Researcher: How does this 78-residue minibinder sit on its target, a DUF86 domain-containing protein from Aurantimicrobium?

Target: MSRTDEELVRDALNHLEMLKYHLTKGPFEDPTVSDAVNMRLAAALETISQTSTVLRDTYFSDDWRHMKSMRNRISHGYSLLDLELVQGTIAEDVPHFELQLRKALRELST

Starting design: MSESELAIIVLQAITLLVEDIDADPDEVIKLLRDIRRGVRKDGLSREEAIERVAKFAENPKGGSLEEQKERLERYINR

Folding the sequences together gives this model.
Amino acid sequence: MSRTDEELVRDALNHLEMLKYHLTKGPFEDPTVSDAVNMRLAAALETISQTSTVLRDTYFSDDWRHMKSMRNRISHGYSLLDLELVQGTIAEDVPHFELQLRKALRELST
Amino acid sequence: MSESELAIIVLQAITLLVEDIDADPDEVIKLLRDIRRGVRKDGLSREEAIERVAKFAENPKGGSLEEQKERLERYINR
Repeated sequence: MSRTDEELVRDALNHLEMLKYHLTKGPFEDPTVSDAVNMRLAAALETISQTSTVLRDTYFSDDWRHMKSMRNRISHGYSLLDLELVQGTIAEDVPHFELQLRKALRELST
Repeated sequence: MSESELAIIVLQAITLLVEDIDADPDEVIKLLRDIRRGVRKDGLSREEAIERVAKFAENPKGGSLEEQKERLERYINR
């Protein structure tokens, strides 16, 4: 039995909350921090990939190709040499993903 | 300000603005885009970025500017 869109959105948001927690625990250059952050980001993106096409078209329509590319880059490993790029992606893309997920959750849970 | 610190500020701003203040996510998106641009292109400081978030959160129901700065700092340093 597959999870509903609401369950998936909640799961993705939980991964992002853990991502935020890991970011408070040390410098991103620490592999323990960056590995945990990247793992949670990949999990959130994978969880979003399991949502319905309707949900993704509604909340991520312009973003979905970029999100798939990001997931693939994380799955094949970011080099430590790209730390500033990864940090910039987290500062720009992750907040947008979170805000769209929160919009979706408000509509799905009401 | 480093990209790592920028990321923490921006993500915890969402916690304050959306979870605590119940702000419109579309307006928060615009605010955060402007803050990121300010930091990256205009040298906006950590304190100035925090103040912009706190000013957005400020209102009779959301608490004073200083209260909102303190709330954001607590999220950042949790």

Modeller: Binder helix 1 lays nonpolar side chains across target L23, I90, A91, V94, P95 and L99. Helix 2 also covers L99, and charged binder residues pair with target E17, E92, R102, K103 and R106. All structures and outcomes here are computed predictions, unconfirmed by measurement.

Researcher: Binder L11 rests against target K20, V94 and P95, with a backbone hydrogen bond to K20. Is the L11Q mutant a worse binder than the start?

Modeller: Yes, it is predicted to be far worse. No reliable pose emerges, but a polar amide probably suits this nonpolar patch poorly.

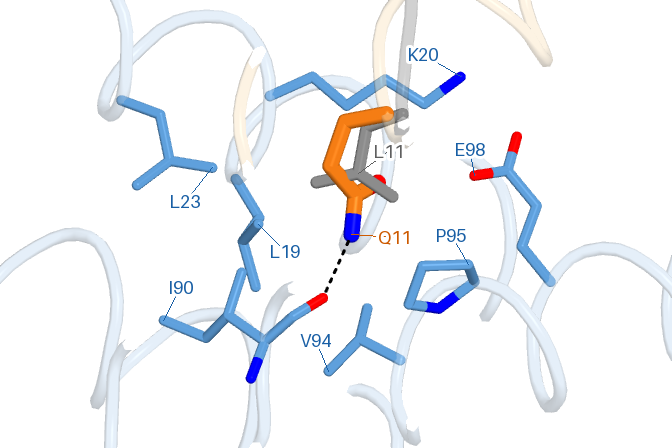
L11Q, with the old side chain gray, the new one orange, and target residues including K20, V94 and P95 blue. Throughout, dashed lines are the polar contacts of just the one model drawn; the description keeps to bonds found in a majority of the models.

Researcher: Binder I14 touches target P95, E98 and L99. Does I14H gain or lose affinity?

Modeller: It loses a great deal of predicted affinity. Its placement is uncertain; presumably the polar ring cannot replace isoleucine's hydrophobic packing.

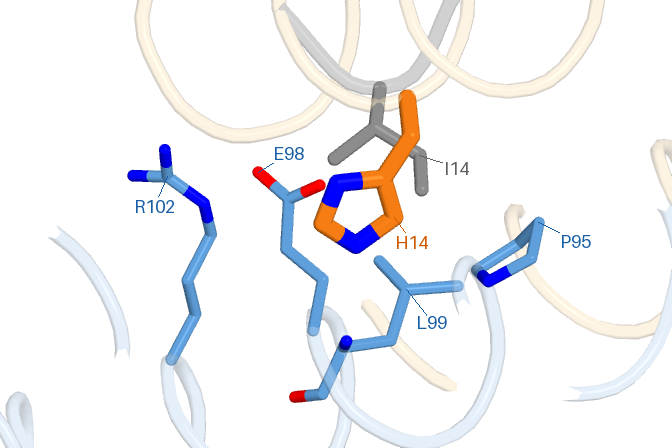
I14H laid onto the earlier design's pose, near target P95, E98 and L99.

Researcher: Binder D22, in a loop, forms a salt bridge with target R106. Does D22G leave binding increased, decreased or unchanged?

Modeller: Increased, in the prediction, so this mutant becomes the working design. G22 makes a backbone hydrogen bond to R106, and binder Q12 gains contact with target K20. Glycine's flexibility may help the loop settle around R106.

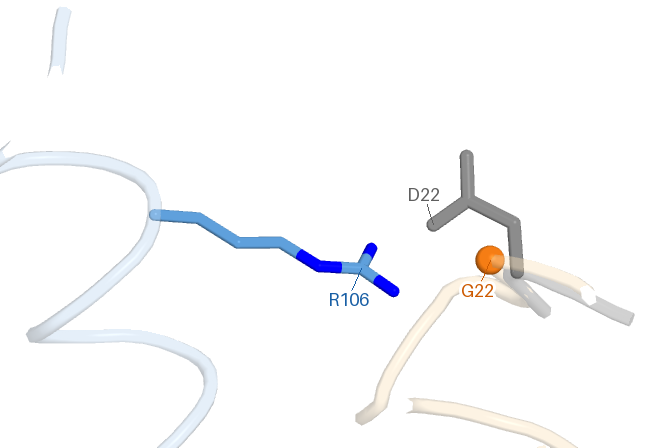
D22G beside target R106.

Researcher: Binder T15, in helix 1, hydrogen-bonds to target K20. Is T15H worse than the working design?

Modeller: Yes, modelled binding is far worse. Histidine only grazes target E17, K20 and R102, and binder Q12 loses its packing against K20. The ring seems unable to reproduce threonine's short hydrogen bond.

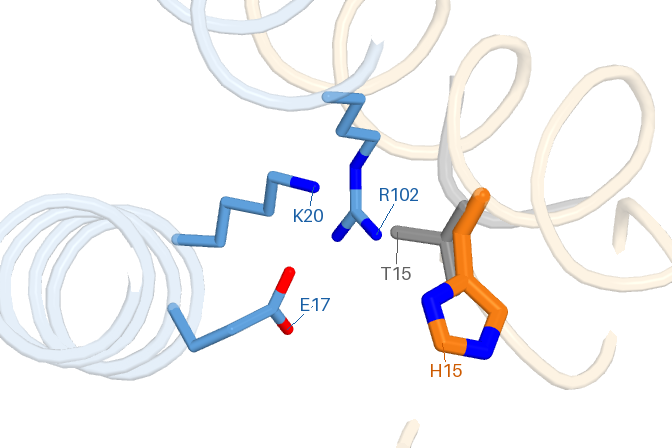
T15H with target E17, K20 and R102.

Researcher: Binder V18, further along, contacts target R102 and has a backbone hydrogen bond to R106. Tell me whether V18F gains or loses affinity.

Modeller: It is predicted to lose heavily. Phenylalanine reaches target L99, R102 and R106, but the backbone bonds from binder positions 18 and 23 to R106 disappear. Its bulk may displace the adjoining loop.

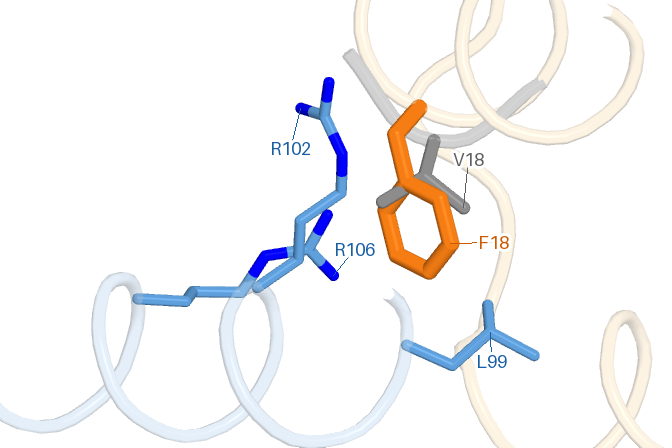
V18F with target L99, R102 and R106.

Researcher: Binder D26, in helix 2, forms a salt bridge with target K103. How would you classify the effect of D26N?

Modeller: Predicted binding is decreased. Asparagine hydrogen-bonds to K103 but is neutral, suggesting that the charge matters.

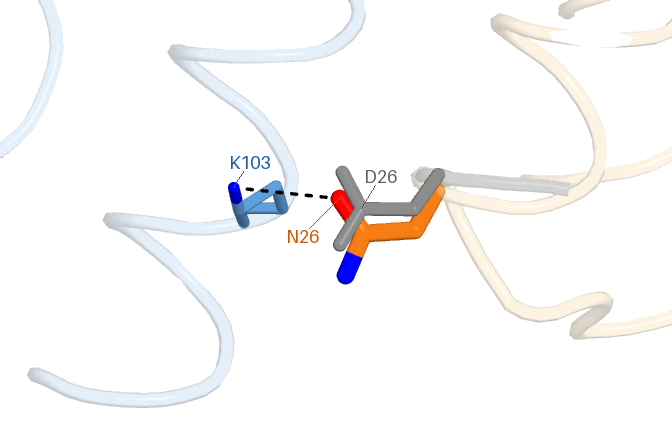
D26N beside target K103.

Researcher: Binder R40, also in helix 2, pairs with target E92. Is R40H worse?

Modeller: Yes, it is expected to bind worse. Histidine makes no lasting target contact, probably being too short and mostly uncharged. Binder A7 also loses target I90, and new links from binder S4 to target Q87 and binder R36 to E92 evidently do not compensate.

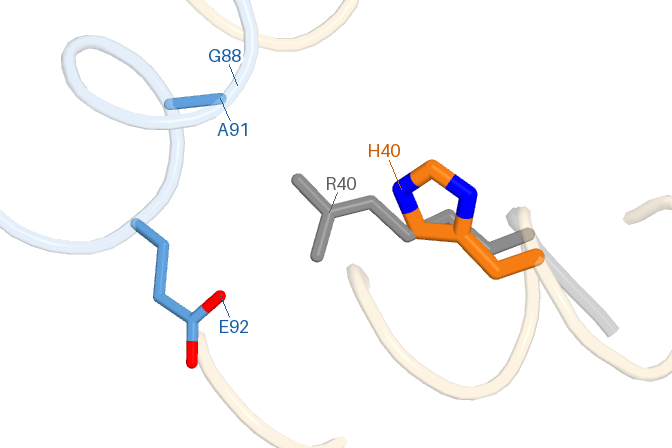
R40H near target G88, A91 and E92.

Researcher: L11V shortens the binder leucine lying against target K20, V94 and P95. Is affinity gained or lost?

Modeller: Lost, by a wide computed margin, and the pose is unreliable. Valine is still nonpolar, so leucine's reach and shape appear to matter too.

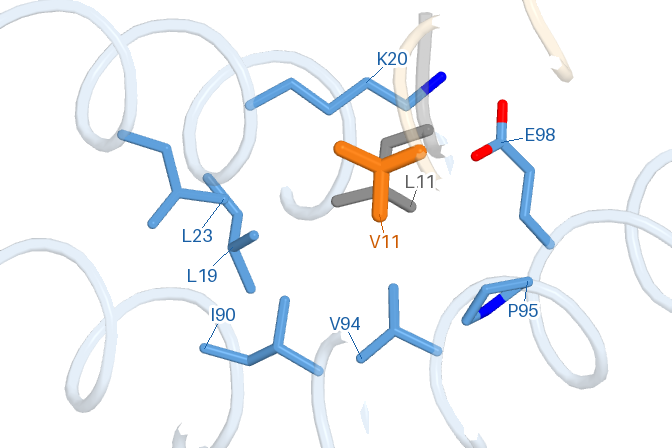
L11V among target K20, L23, V94 and P95.

Researcher: Binder L6, early in helix 1, leans on target A91. Classify the effect of L6M.

Modeller: Predicted binding is about unchanged, so L6 stays. Methionine only brushes A91, which suggests this contact contributes little.

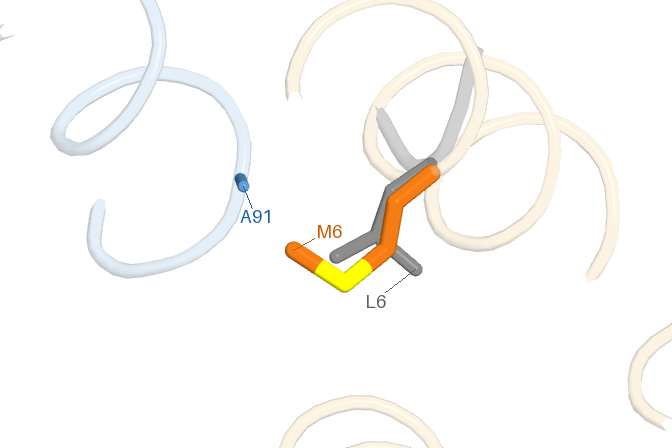
L6M beside target A91.

Researcher: V18M replaces the binder valine that meets target R102 and R106. Is this mutant worse?

Modeller: Yes, it is predicted to be worse. Methionine lies against target L99 and R102, but its backbone bond to R106 is absent, as is binder P25's packing there. As with phenylalanine, a larger residue seems to disturb the fit around R106.

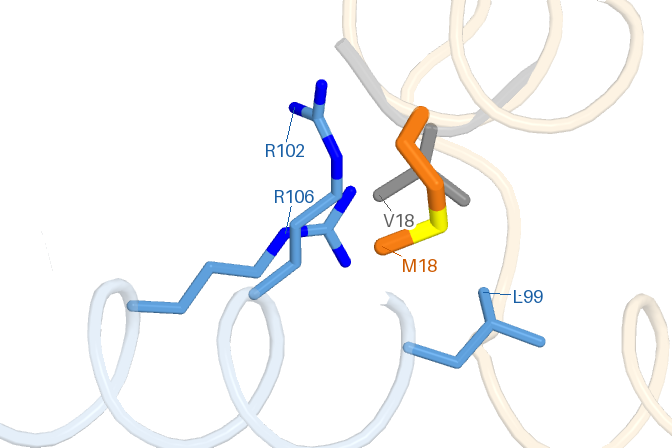
V18M with target L99, R102 and R106.

Researcher: Binder S4, near the start of helix 1, scarcely reaches target F28. Does S4Q gain or lose affinity?

Modeller: It gains predicted affinity and joins D22G in the working design. Glutamine hydrogen-bonds to the backbone of target L23, G26 and F28 and nestles against L23, P27 and F28. Binder R36 also gains a salt bridge to target E92. Glutamine's length probably brings its amide to a loop that serine could hardly engage.

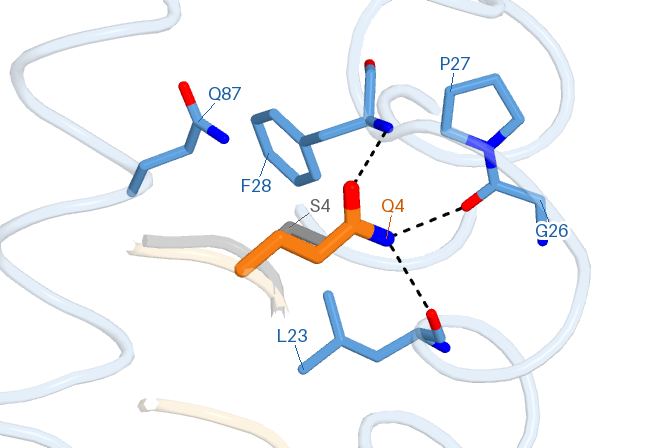
S4Q with target L23, G26, P27 and F28.

Researcher: With Q4 present, binder L11 still contacts target K20, V94 and P95. How do you classify L11V now?

Modeller: Modelled binding is sharply decreased. Valine keeps K20 but misses V94 and P95, supporting the idea that it is too short. Binder I29 and R36 gain contacts while V18 and G22 lose their backbone bonds to target R106, so the binder may shift.

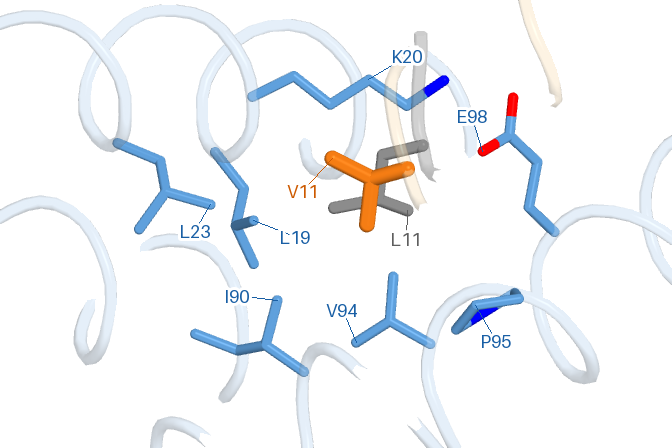
L11V near target K20, V94 and P95.

Researcher: Binder I29, in helix 2, sits against target L99. Is I29A worse?

Modeller: No, it is predicted to be better, and the working design takes it on. Alanine hardly meets L99, and binder E19 loses packing against target R102. These contacts do not explain the gain.

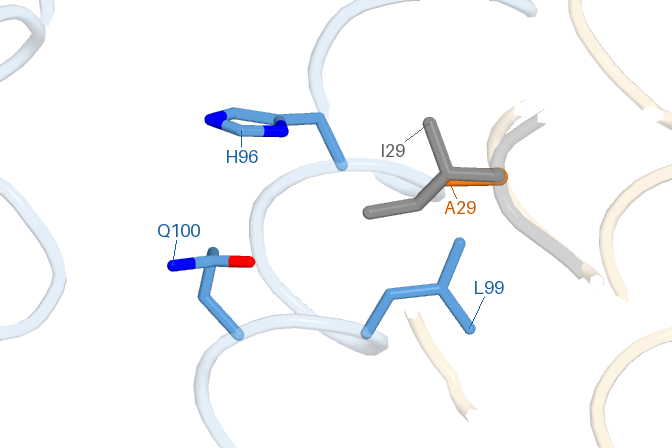
I29A near target H96, L99 and Q100.

Researcher: Binder R74, in helix 4, has no persistent target contact. Does R74K gain or lose affinity?

Modeller: Neither; predicted affinity is about the same, and R74 stays. Lysine also makes no regular contact, as befits a position away from the interface.

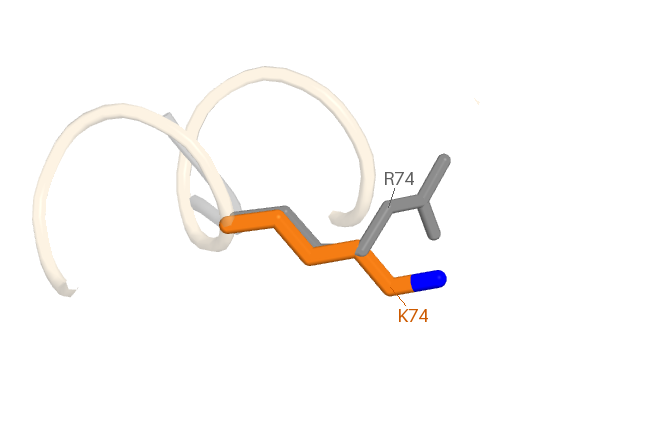
R74K, with no target residue close enough to draw.

Researcher: Binder P25, early in helix 2, fits against target K103 and R106. Classify the effect of P25W.

Modeller: Computed binding is greatly decreased. Tryptophan touches both residues, but binder V18 and A23 lose their backbone bonds to R106. The large ring may push that segment out of position.

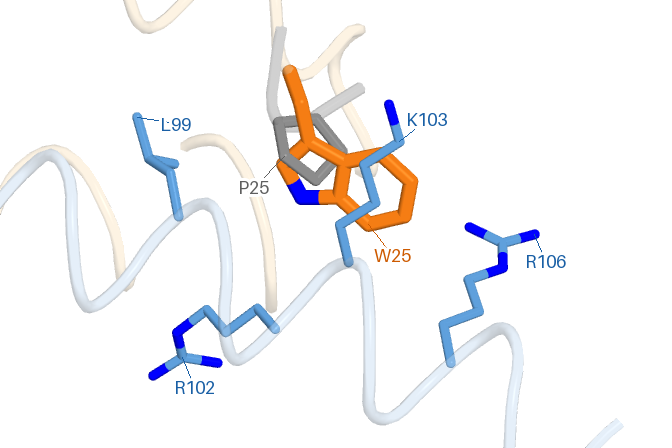
P25W with target K103 and R106.

Researcher: Binder R36, in helix 2, lies against target E92. Is R36V worse?

Modeller: No, it is predicted to be roughly equivalent, and R36 stays. Valine merely skims target A91. Binder R40 may be a sufficient partner for E92.

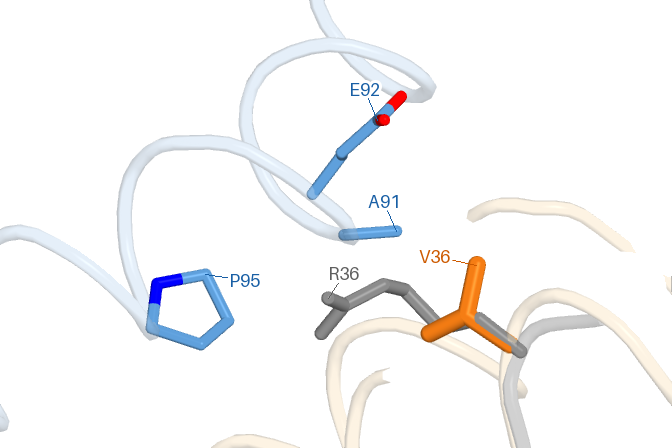
R36V near target A91, E92 and P95.

Researcher: P25R replaces the binder proline against target K103 and R106. Is affinity gained or lost?

Modeller: Predicted affinity is lost. Arginine contacts target L99 and K103 but brings positive charge near R106. Binder V18 and A23 again lose their bonds to R106, and V18 leaves target R102. Repulsion may contribute, though both mutants at this position suggest that compact, rigid proline supports the local backbone.

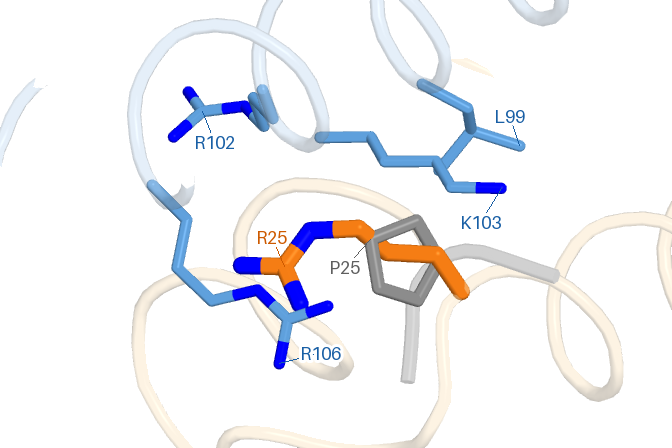
P25R with target L99, K103 and R106.

Researcher: The binder's terminal R78 has a salt bridge to target E17 and backbone hydrogen bonds to T24 and K25. How do you classify R78Q?

Modeller: Expected binding is essentially unchanged, so R78 stays. Glutamine keeps only the K25 bond, while binder E19 regains packing against target R102. The terminal salt bridge may be worth little, or its loss may be offset.

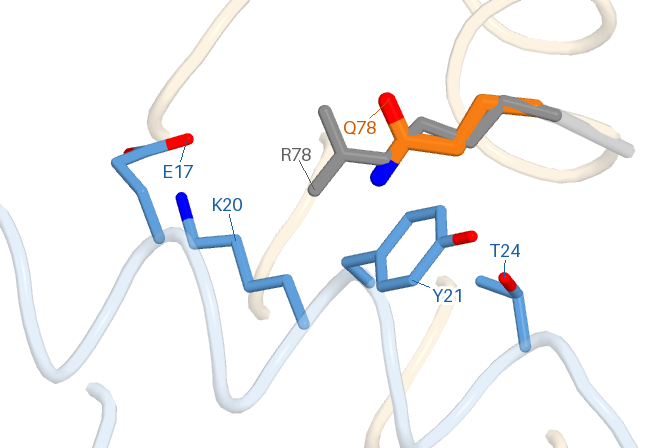
R78Q near target E17, Y21 and T24.

Researcher: Binder Q12, in helix 1, lightly touches target K20 and T24. Is Q12D worse?

Modeller: No, modelled binding is about equivalent, and Q12 stays. Aspartate just grazes K20, with no salt bridge, so its charge probably adds little.

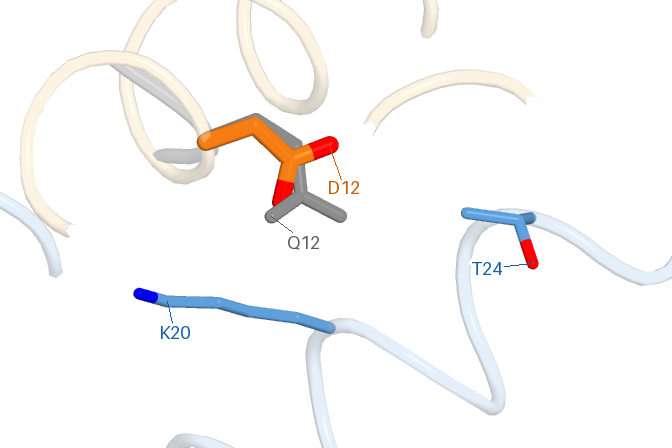
Q12D near target K20 and T24.

Researcher: Which design is best overall?

Modeller: The one carrying S4Q, D22G and I29A. It is predicted to bind far better than the start, with a confidently modelled interface.

Final design: MSEQELAIIVLQAITLLVEDIGADPDEVAKLLRDIRRGVRKDGLSREEAIERVAKFAENPKGGSLEEQKERLERYINR

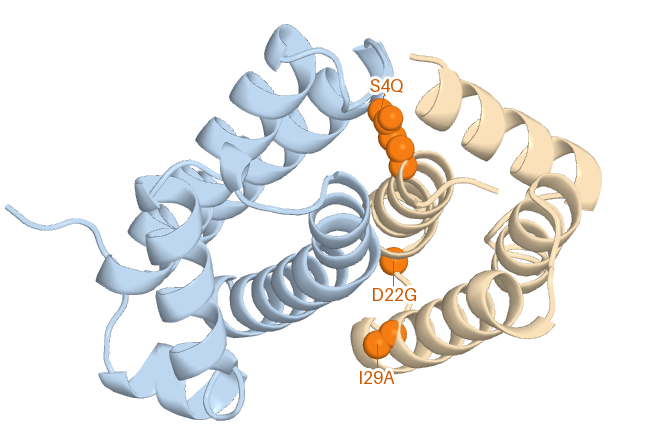
The final complex, with the target pale blue, the binder pale orange and side chains changed from the start as orange spheres.

Researcher: What does this target want from a binder?

Modeller: The predictions favor a nonpolar centre on binder helix 1, with leucine at 11 reaching target V94 and P95, and isoleucine at 14 against P95 and L99. Around it, they favor binder Q4 bonding to the target's loop backbone, T15 bonding to target K20, a negative charge at binder 26 for target K103, and arginine at binder 40 for target E92.

Near target R106, they favor compact binder residues, V18, G22 and P25, which seem to preserve backbone hydrogen bonding. Alanine is preferred to isoleucine at binder 29, for unclear reasons, while binder positions 6, 12, 36, 74 and 78 each tolerate the one edit tried. On the binder, the predictions argue against a polar or shorter residue at 11, histidine at 14, 15 or 40, removing the charge at 26, and added bulk at 18 or 25.